The target is a LysR substrate-binding domain-containing protein from Ensifer: MFRLHGAALDVDLTDVLVDLAHSGVDVALRIARAPGANLIARKIAPVRMIACASPGYLARRGTPRQPSDLGSHETLSYSYLSLGDSWMFYDVEGRETQVRIHPVVHATNGDLLRALALAGGGVIVQPDFIVEDDIAMGRLVPLLEGWHLSAFNLYAVYLSRRHLSPKVRVFIDYLVETLGKP

The starting design is a 68-residue minibinder: MTIEEKIDKYLDEIEEFVEKNLKIDDKLFGPGSASSSIKEFLLKKLRTPEGREKLRKLLEEDLKEENQ

Predicted complex (target, then binder):
């Protein structure tokens, strides 16, 4: 069993470090709730997850008004989520609601899920910056805005505490300035 | 090499790094599921004149600090 207290986190941290060392790359980007206990990391930006769908889908199926409505909607989900076919919502008071969904598509590729949603195929959950242009242009409509999905952060993760190269250091600073502000 | 030439070189190297070498740990979404979307978003930002100019300014600041 690899999943004792903190054991799963330790395996994940080891995989990132091995990948960096093997590739010879100074830094990786990571989306997580926290940076990890044994990683050198810098927070770049919060990542909000957004439920959204196309106007055409909503015209056909109606707009969900609360998370539990998603059980009767067409959903497009990632294949390997730890909660399986469930999405977690939090109200303004932080109370959890885990919603069982019935995906019409499972995919390992987020670009495919986004393309299917744009075509009216159903409801997706994506990081906000991935769909921000689609929402701004009206191609996707944000849903359930009175609730929050799980919140994450984008981190830069380093192999070493020593100086990063100038190009990597500046790239991380650029990301913090560009993505860390609304 | 002048400071300006060094900065121009670094601008190109950063774009190449993001395109070819940047690793993204997206295990929360499943193996490799969001990596391409994140890379394309970052490359789109870096390739704008505004993005390149912001990056140039940060490189100038970083190189001045390093030389002090």
């Amino acid at each position: 069993m690899f999943r004792l207290h903190g054991a799963a986190l330790d395996v994940d941290l080891t995989d990132v470090l091995v990948d960096l060392a093997h590739s010879g790359v100074d830094v990786a980007l990571r989306i997580a709730r926290a940076p990890g206990a044994n990683l050198i990391a810098r927070k770049i930006a919060p990542v909000r997850m957004i439920a959204c769908a196309s106007p055409g889908y909503l015209a056909r199926r109606g707009t969900p008004r609360q998370p539990s409505d998603l059980g009767s909607h067409e959903t497009l989900s990632y294949s390997y989520l730890s909660l399986g076919d469930s999405w977690m919502f939090y109200d303004v008071e932080g109370r959890e609601t885990q919603v069982r969904i019935h995906p019409v598509v499972h995919a390992t590729n987020g670009d495919l899920l986004r393309a299917l949603a744009l075509a009216g195929g159903g409801v997706i959950v994506q990081p906000d910056f991935i769909v921000e242009d689609d929402i701004a242009m009206g191609r996707l409509v944000p849903l359930l805005e009175g609730w929050h999905l799980s919140a994450f952060n984008l981190y830069a993760v380093y192999l070493s505490r020593r100086h990063l190269s100038p190009k990597v250091r500046v790239f991380i600073d650029y990301l913090v300035e560009t993505l860390g502000k609304p | 090499m002048t400071i300006e030439e060094k900065i121009d070189k670094y601008l190109d190297e950063i774009e190449e790094f993001v395109e070819k070498n940047l690793k993204i740990d997206d295990k929360l979404f499943g193996p490799g599921s969001a990596s391409s979307s994140i890379k394309e978003f970052l490359l789109k930002k870096l390739r704008t004149p505004e993005g390149r100019e912001k990056l140039r300014k940060l490189l100038e600041e970083d190189l001045k600090e390093e030389n002090q």

The binder's first and third helices rest on a target helix bearing V170, F171 and Y174. A short binder strand pairs with the target strand around L29, and the following loop and second helix reach target Y78, D111 and F129. Every structure and outcome here is a computed prediction, with no laboratory measurement behind it.

Each round alters the parent sequence, meaning the best design so far. Residues belong to the binder unless marked as the target's.

Round 1. Is predicted binding weaker or stronger with K27→E?

Result: Neither, so the parent sequence stays. In the loop, K27 forms a salt bridge with target D15. E27 instead pairs with target R30 and makes a backbone hydrogen bond to target I31. Either charge finds a partner, which may explain the tie.

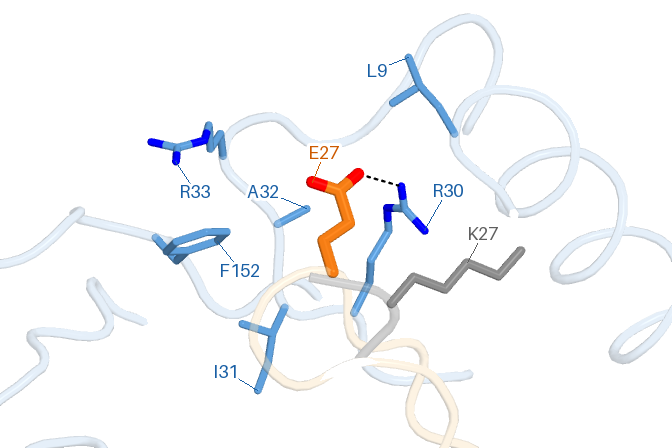
K27→E near target R30, I31 and A32, with the old side chain overlaid in gray, the new one orange and target residues blue. The close-ups each come from a single predicted structure, whose polar contacts are dashed; the description keeps to bonds found in a majority of the models.

Round 2. How would binding shift with V18→A and K44→H?

Result: It would likely weaken. In the first helix, A18 still touches target F171, but offers less nonpolar surface than valine. In the second, H44 loses lysine's salt bridge to target D133. Either change could be responsible.

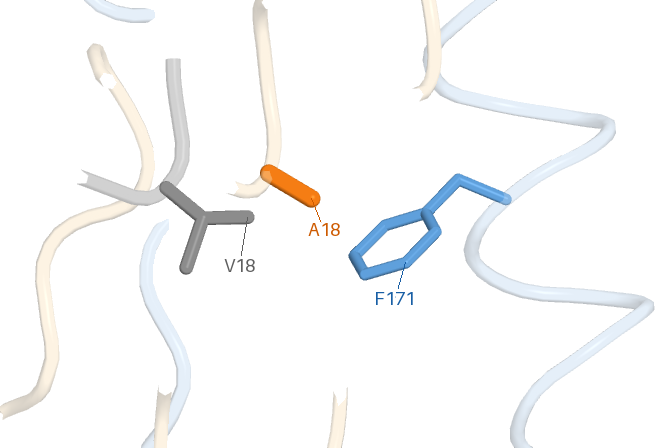
V18→A beside target F171.

Round 3. Would a variant with K45→W and L46→Y be expected to bind less well than the parent sequence?

Result: Yes, far less well. In the second helix, K45 lies against target T178 and hydrogen-bonds through its backbone to target Y174, which L46 also touches. The variant cannot be placed reliably on the target, perhaps because two large rings overcrowd this patch.

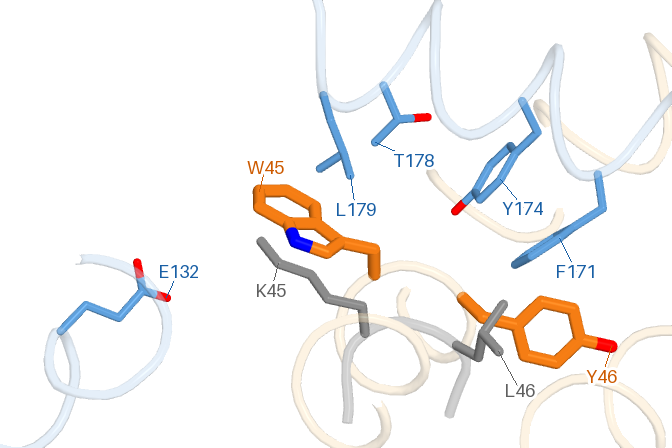
K45→W and L46→Y near target E132, Y174 and T178.

Round 4. How does a variant with K54→N and L55→E stack up against the parent sequence?

Result: Far behind it in predicted binding. Both original third-helix residues lean on target Y174, and L55 also meets target V170. No dependable bound arrangement emerges afterward. Burying a charge in place of leucine is a plausible cause, though N54 may contribute.

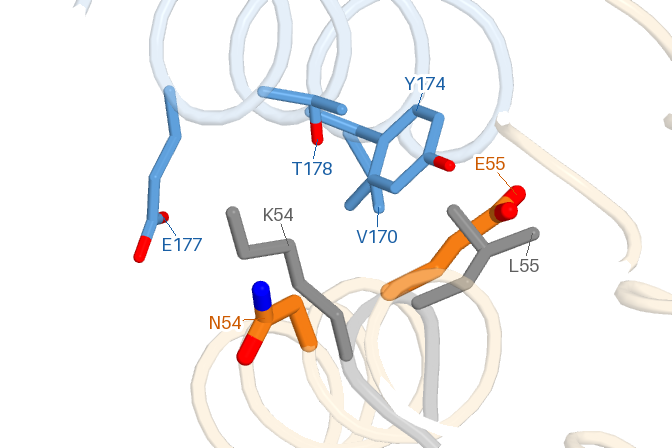
K54→N and L55→E near target V170, Y174 and E177.

Round 5. What is the binding verdict on F17→L with L28→P?

Result: Favorable, with stronger predicted binding, and both changes enter the parent sequence. In the first helix, L17 keeps target F171 but gives up target V25 and V27 in this model. P28 touches target I31 and F152 as leucine did, while K45 gains a salt bridge to target E132. Proline may steady the loop, but neither change can be credited alone.

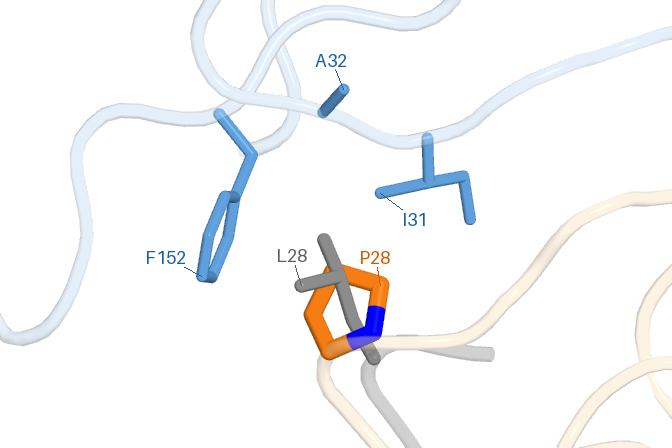
L28→P beside target I31, A32 and F152.

Round 6. Suppose you need a binder at least as good as the parent sequence. Does E66→L clear that bar?

Result: Yes, it roughly matches it in predicted binding, but is not carried forward. Near the end of the third helix, E66 forms a salt bridge with target R169, whereas leucine only grazes target P166 and R169. That bridge seems dispensable, perhaps because D62 pairs with the same arginine.

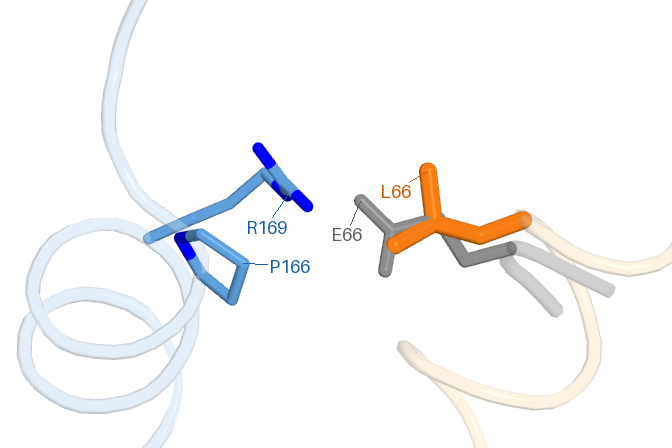
E66→L near target P166 and R169.

Round 7. Weaker or stronger: the modelled binding with D25→E and D62→S?

Result: Weaker. On the strand, E25 keeps aspartate's backbone hydrogen bonds and its salt bridge to target R30, but loses touch with target V16. In the third helix, S62 gives up the bridge to target R169 and most of the packing against target P166 and V170. Both losses may matter.

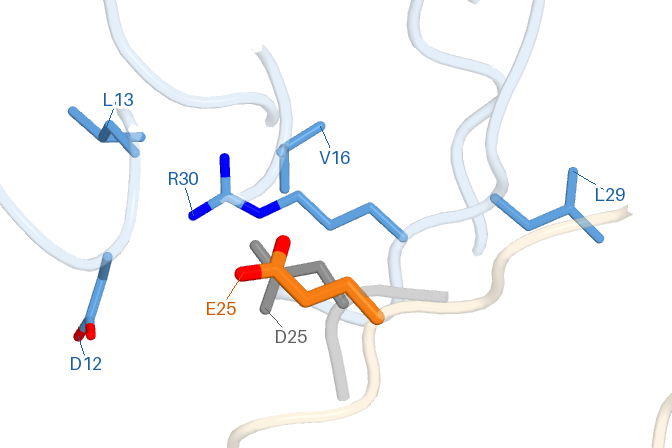
D25→E near target V16, L29 and R30.

Round 8. How would binding shift if the binder took on A34→M?

Result: It would probably strengthen, and M34 joins the parent sequence. At the start of the second helix, alanine scarcely reaches target Y78. Methionine settles against target Y78 and P127, and I38 gains contact with target I31. The long, flexible, nonpolar side chain appears to fill space that alanine leaves empty.

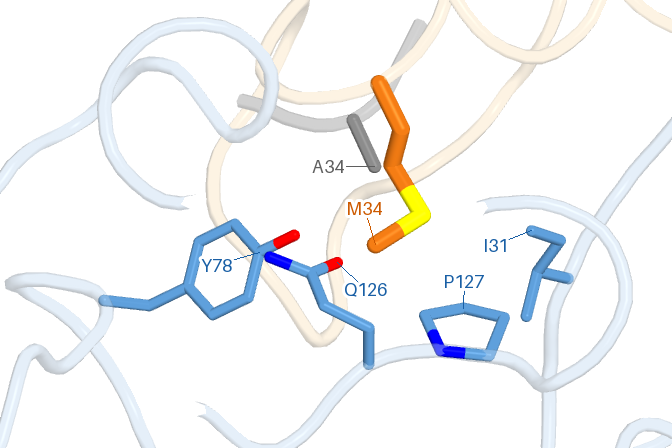
A34→M among target I31, Y78, Q126 and P127.

Round 9. Would D25→E with I38→T be predicted to bind less well than the parent sequence?

Result: Yes, by a wide margin. E25 preserves aspartate's contacts here. In the second helix, T38 holds on to target F129 but loses target I31, and the bridge from K45 to target E132 also disappears. A smaller, polar side chain probably suits this greasy spot poorly, although its effect is not isolated.

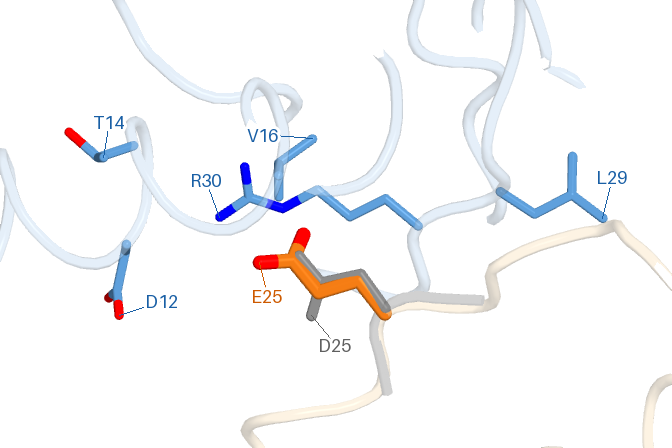
D25→E with target D12, V16, L29 and R30.

Round 10. How does D25→E alone compare with the parent sequence?

Result: It falls behind in predicted binding. The backbone bonds to target L29 and I31 survive, as does the bridge to target R30, while contact with target V16 goes. That contact persists in round 9, so the broader inference is that glutamate's extra length fits less comfortably. The milder loss here suggests that I38→T adds harm of its own.

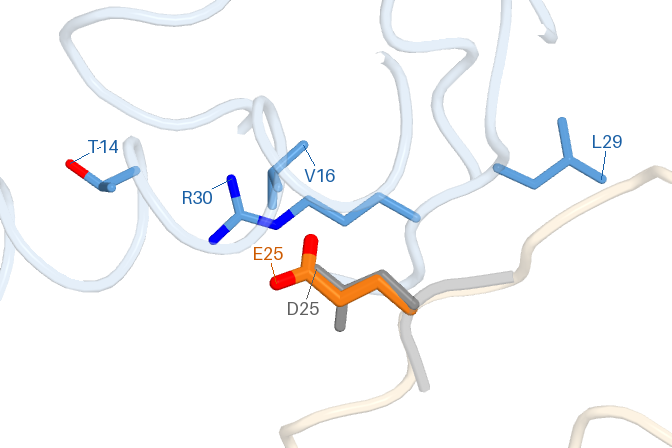
D25→E beside target T14, V16, L29 and R30.

Round 11. What is the verdict on L42→S together with K44→H?

Result: Unfavorable, with much weaker predicted binding. H44 again loses the bridge to target D133. In the second helix, L42 lightly brushes target L29, F171, L175 and L179, and serine skims only part of that patch. The drop exceeds that of round 2, which also includes H44, hinting that leucine matters, perhaps by supporting the binder's own core.

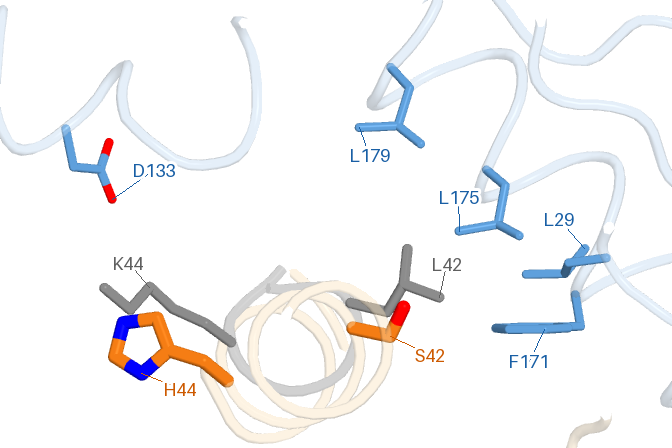
L42→S and K44→H near target D133, F171 and L175.

Round 12. Does L42→Y at least match the parent sequence?

Result: No, its predicted binding falls far short. Tyrosine presses against target L29, L175 and L179, which leucine only brushes, but E13 loses its bridge to target K167 and K23 leaves target D19. The bulky ring may shift the binder or bury its hydroxyl unfavorably. Closer local contact need not improve the whole interface.

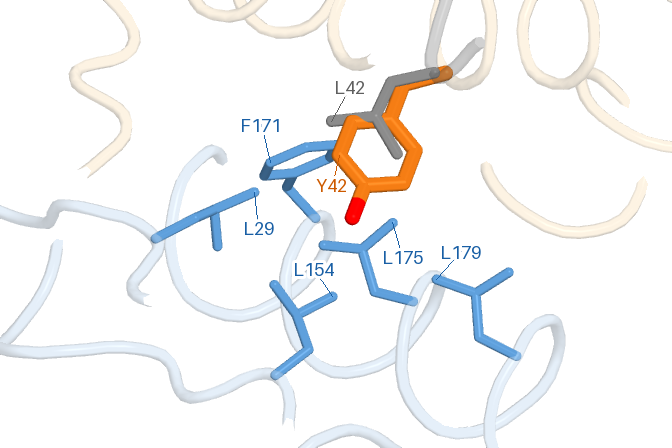
L42→Y among target L29, L175 and L179.

Round 13. Is computed binding weaker or stronger with V18→F and L22→M?

Result: Much weaker. Both positions still touch target F171, and loop residue M22 retains target L29. However, Y10, I14 and L17 lose contact with target P166, K167 and F171, respectively. The added bulk may lever the first helix away.

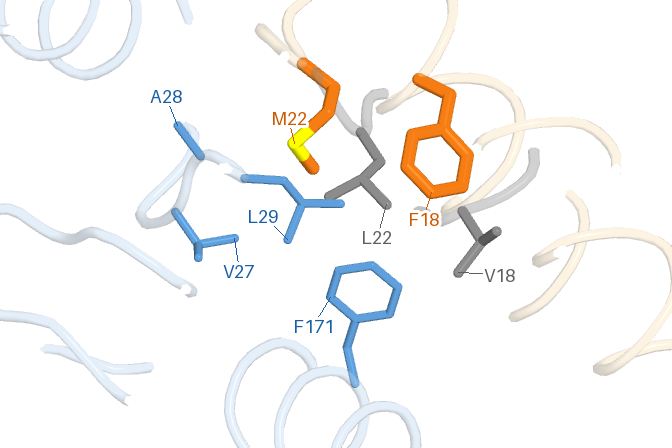
V18→F and L22→M near target V27, L29 and F171.

Round 14. Which way would binding move with D25→E and S37→E?

Result: It would likely weaken. E25 keeps the strand pairing but sits near the like charge of target D12. In the second helix, E37 trades serine's hydrogen bond to target D111 for one to target Y78, and the salt bridges of K44 and K45 vanish. Since D25→E is a setback by itself, the role of E37 remains unclear.

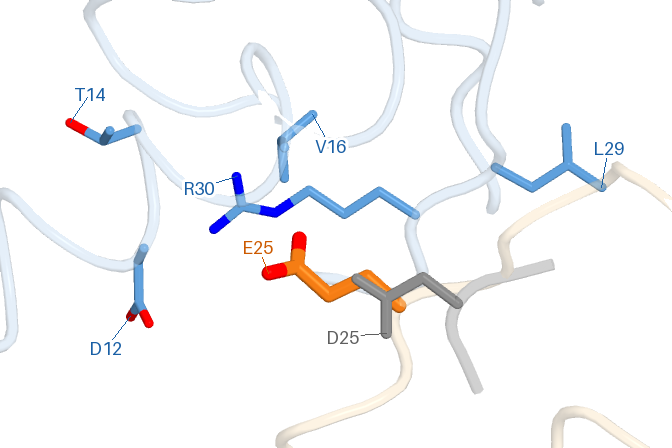
D25→E near target D12, L29 and R30.

Round 15. Would L22→N with D62→E be expected to bind less well than the parent sequence?

Result: Yes, far less well, and the model finds no trustworthy placement. L22 normally nestles against target L29 and F171, while D62 pairs with target R169. Glutamate preserves the charge, so polar asparagine in a nonpolar site is the likelier culprit, though neither is tested alone.

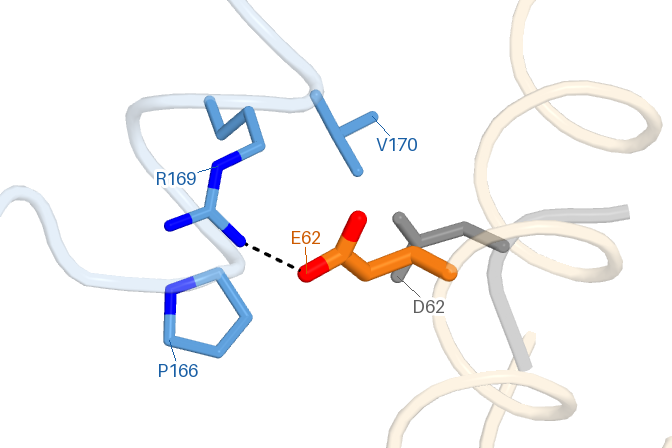
D62→E near target P166, R169 and V170.

Round 16. How does K27→Y stack up against the parent sequence?

Result: Behind it in modelled binding. The loop lysine now only grazes target D15, whereas tyrosine rests on target L9, and K23 loses contact with target D19. These contacts do not clearly explain the decline.

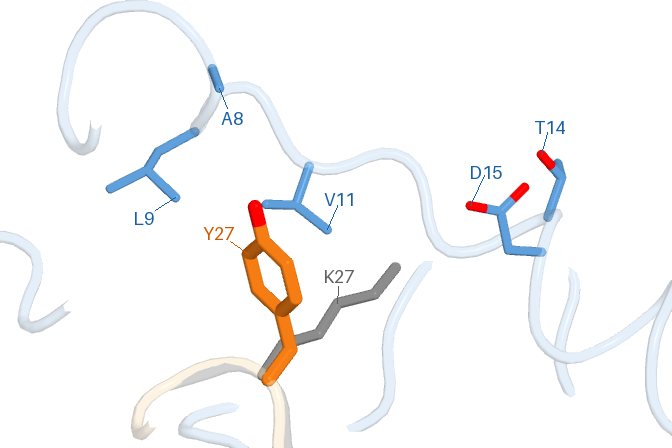
K27→Y near target L9 and D15.

Round 17. What is the binding verdict on G51→V?

Result: Unfavorable, with a large predicted loss. In the third helix, glycine lies just within reach of target Y174. Valine packs against that ring, but the hydrogen bond from the K45 backbone to it disappears, and L58 leaves target E177. Having no side chain here probably lets the target's tyrosine seat properly.

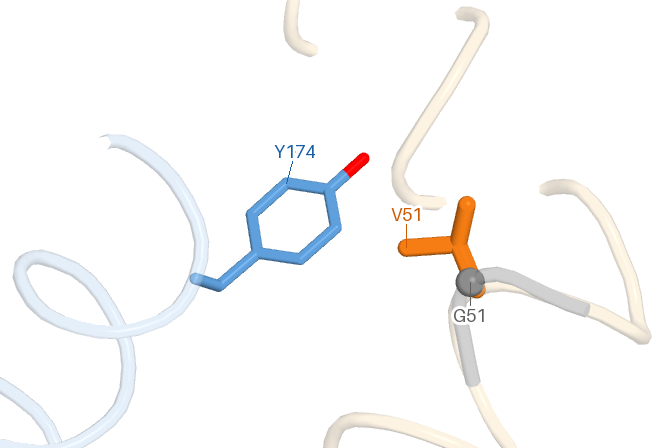
G51→V beside target Y174.

Round 18. With the parent sequence as the bar, does S33→Y clear it?

Result: No, it falls far short in predicted binding. Both side chains touch target Y78, but the tyrosine variant loses this loop position's backbone hydrogen bond to target G110. S36 also loses its bond to target D111, and S37 leaves target I130. A small residue seems necessary for this stretch to lie close.

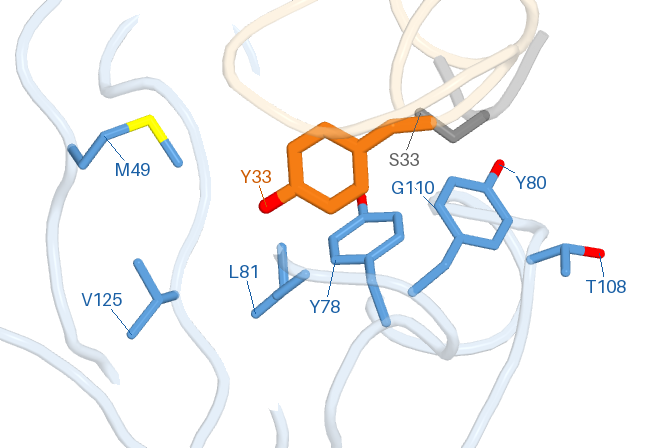
S33→Y among target Y78, L81, T108 and G110.

The best design carries F17→L, L28→P and A34→M, and is predicted to bind far better than the start, with a confidently modelled interface: MTIEEKIDKYLDEIEELVEKNLKIDDKPFGPGSMSSSIKEFLLKKLRTPEGREKLRKLLEEDLKEENQ

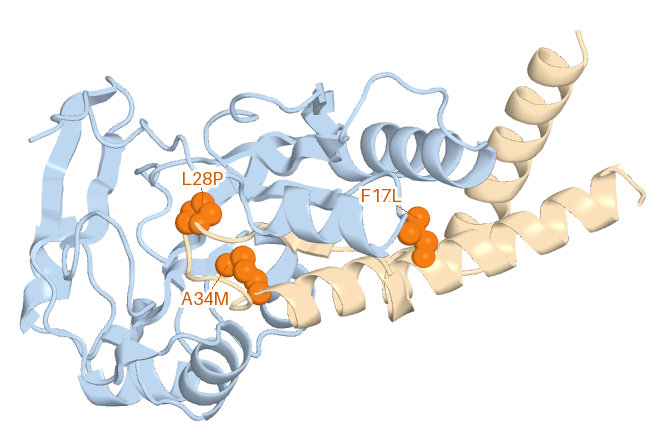
The final complex, with the target pale blue, the binder pale orange and the changed side chains L17, P28 and M34 as orange spheres.

For this target, the predictions favor moderately sized nonpolar side chains around target F171, supplied by I14, L17, V18 and L22. Around target Y174 they favor L46, L55 and L58, with G51 leaving room. P28, F29, M34, I38 and F41 cover the surface formed by target I31, Y78, P127, F129 and F152, where methionine at 34 does better than alanine. At 42, leucine is preferred despite its light contact.

The favored polar contacts are the paired strand with a short aspartate at 25, small serines at 33, 36 and 37 beside target G110 and D111, and salt bridges from K44 and D62 to target D133 and R169. Position 66 tolerates leucine, and position 27 accepts glutamate but fares worse with tyrosine. The predictions argue against lengthening D25, adding bulk at 33, 42 or 51 and, less certainly because the changes come in pairs, placing large rings at 18, 45 and 46 or polar groups at 22, 38, 42 and 55.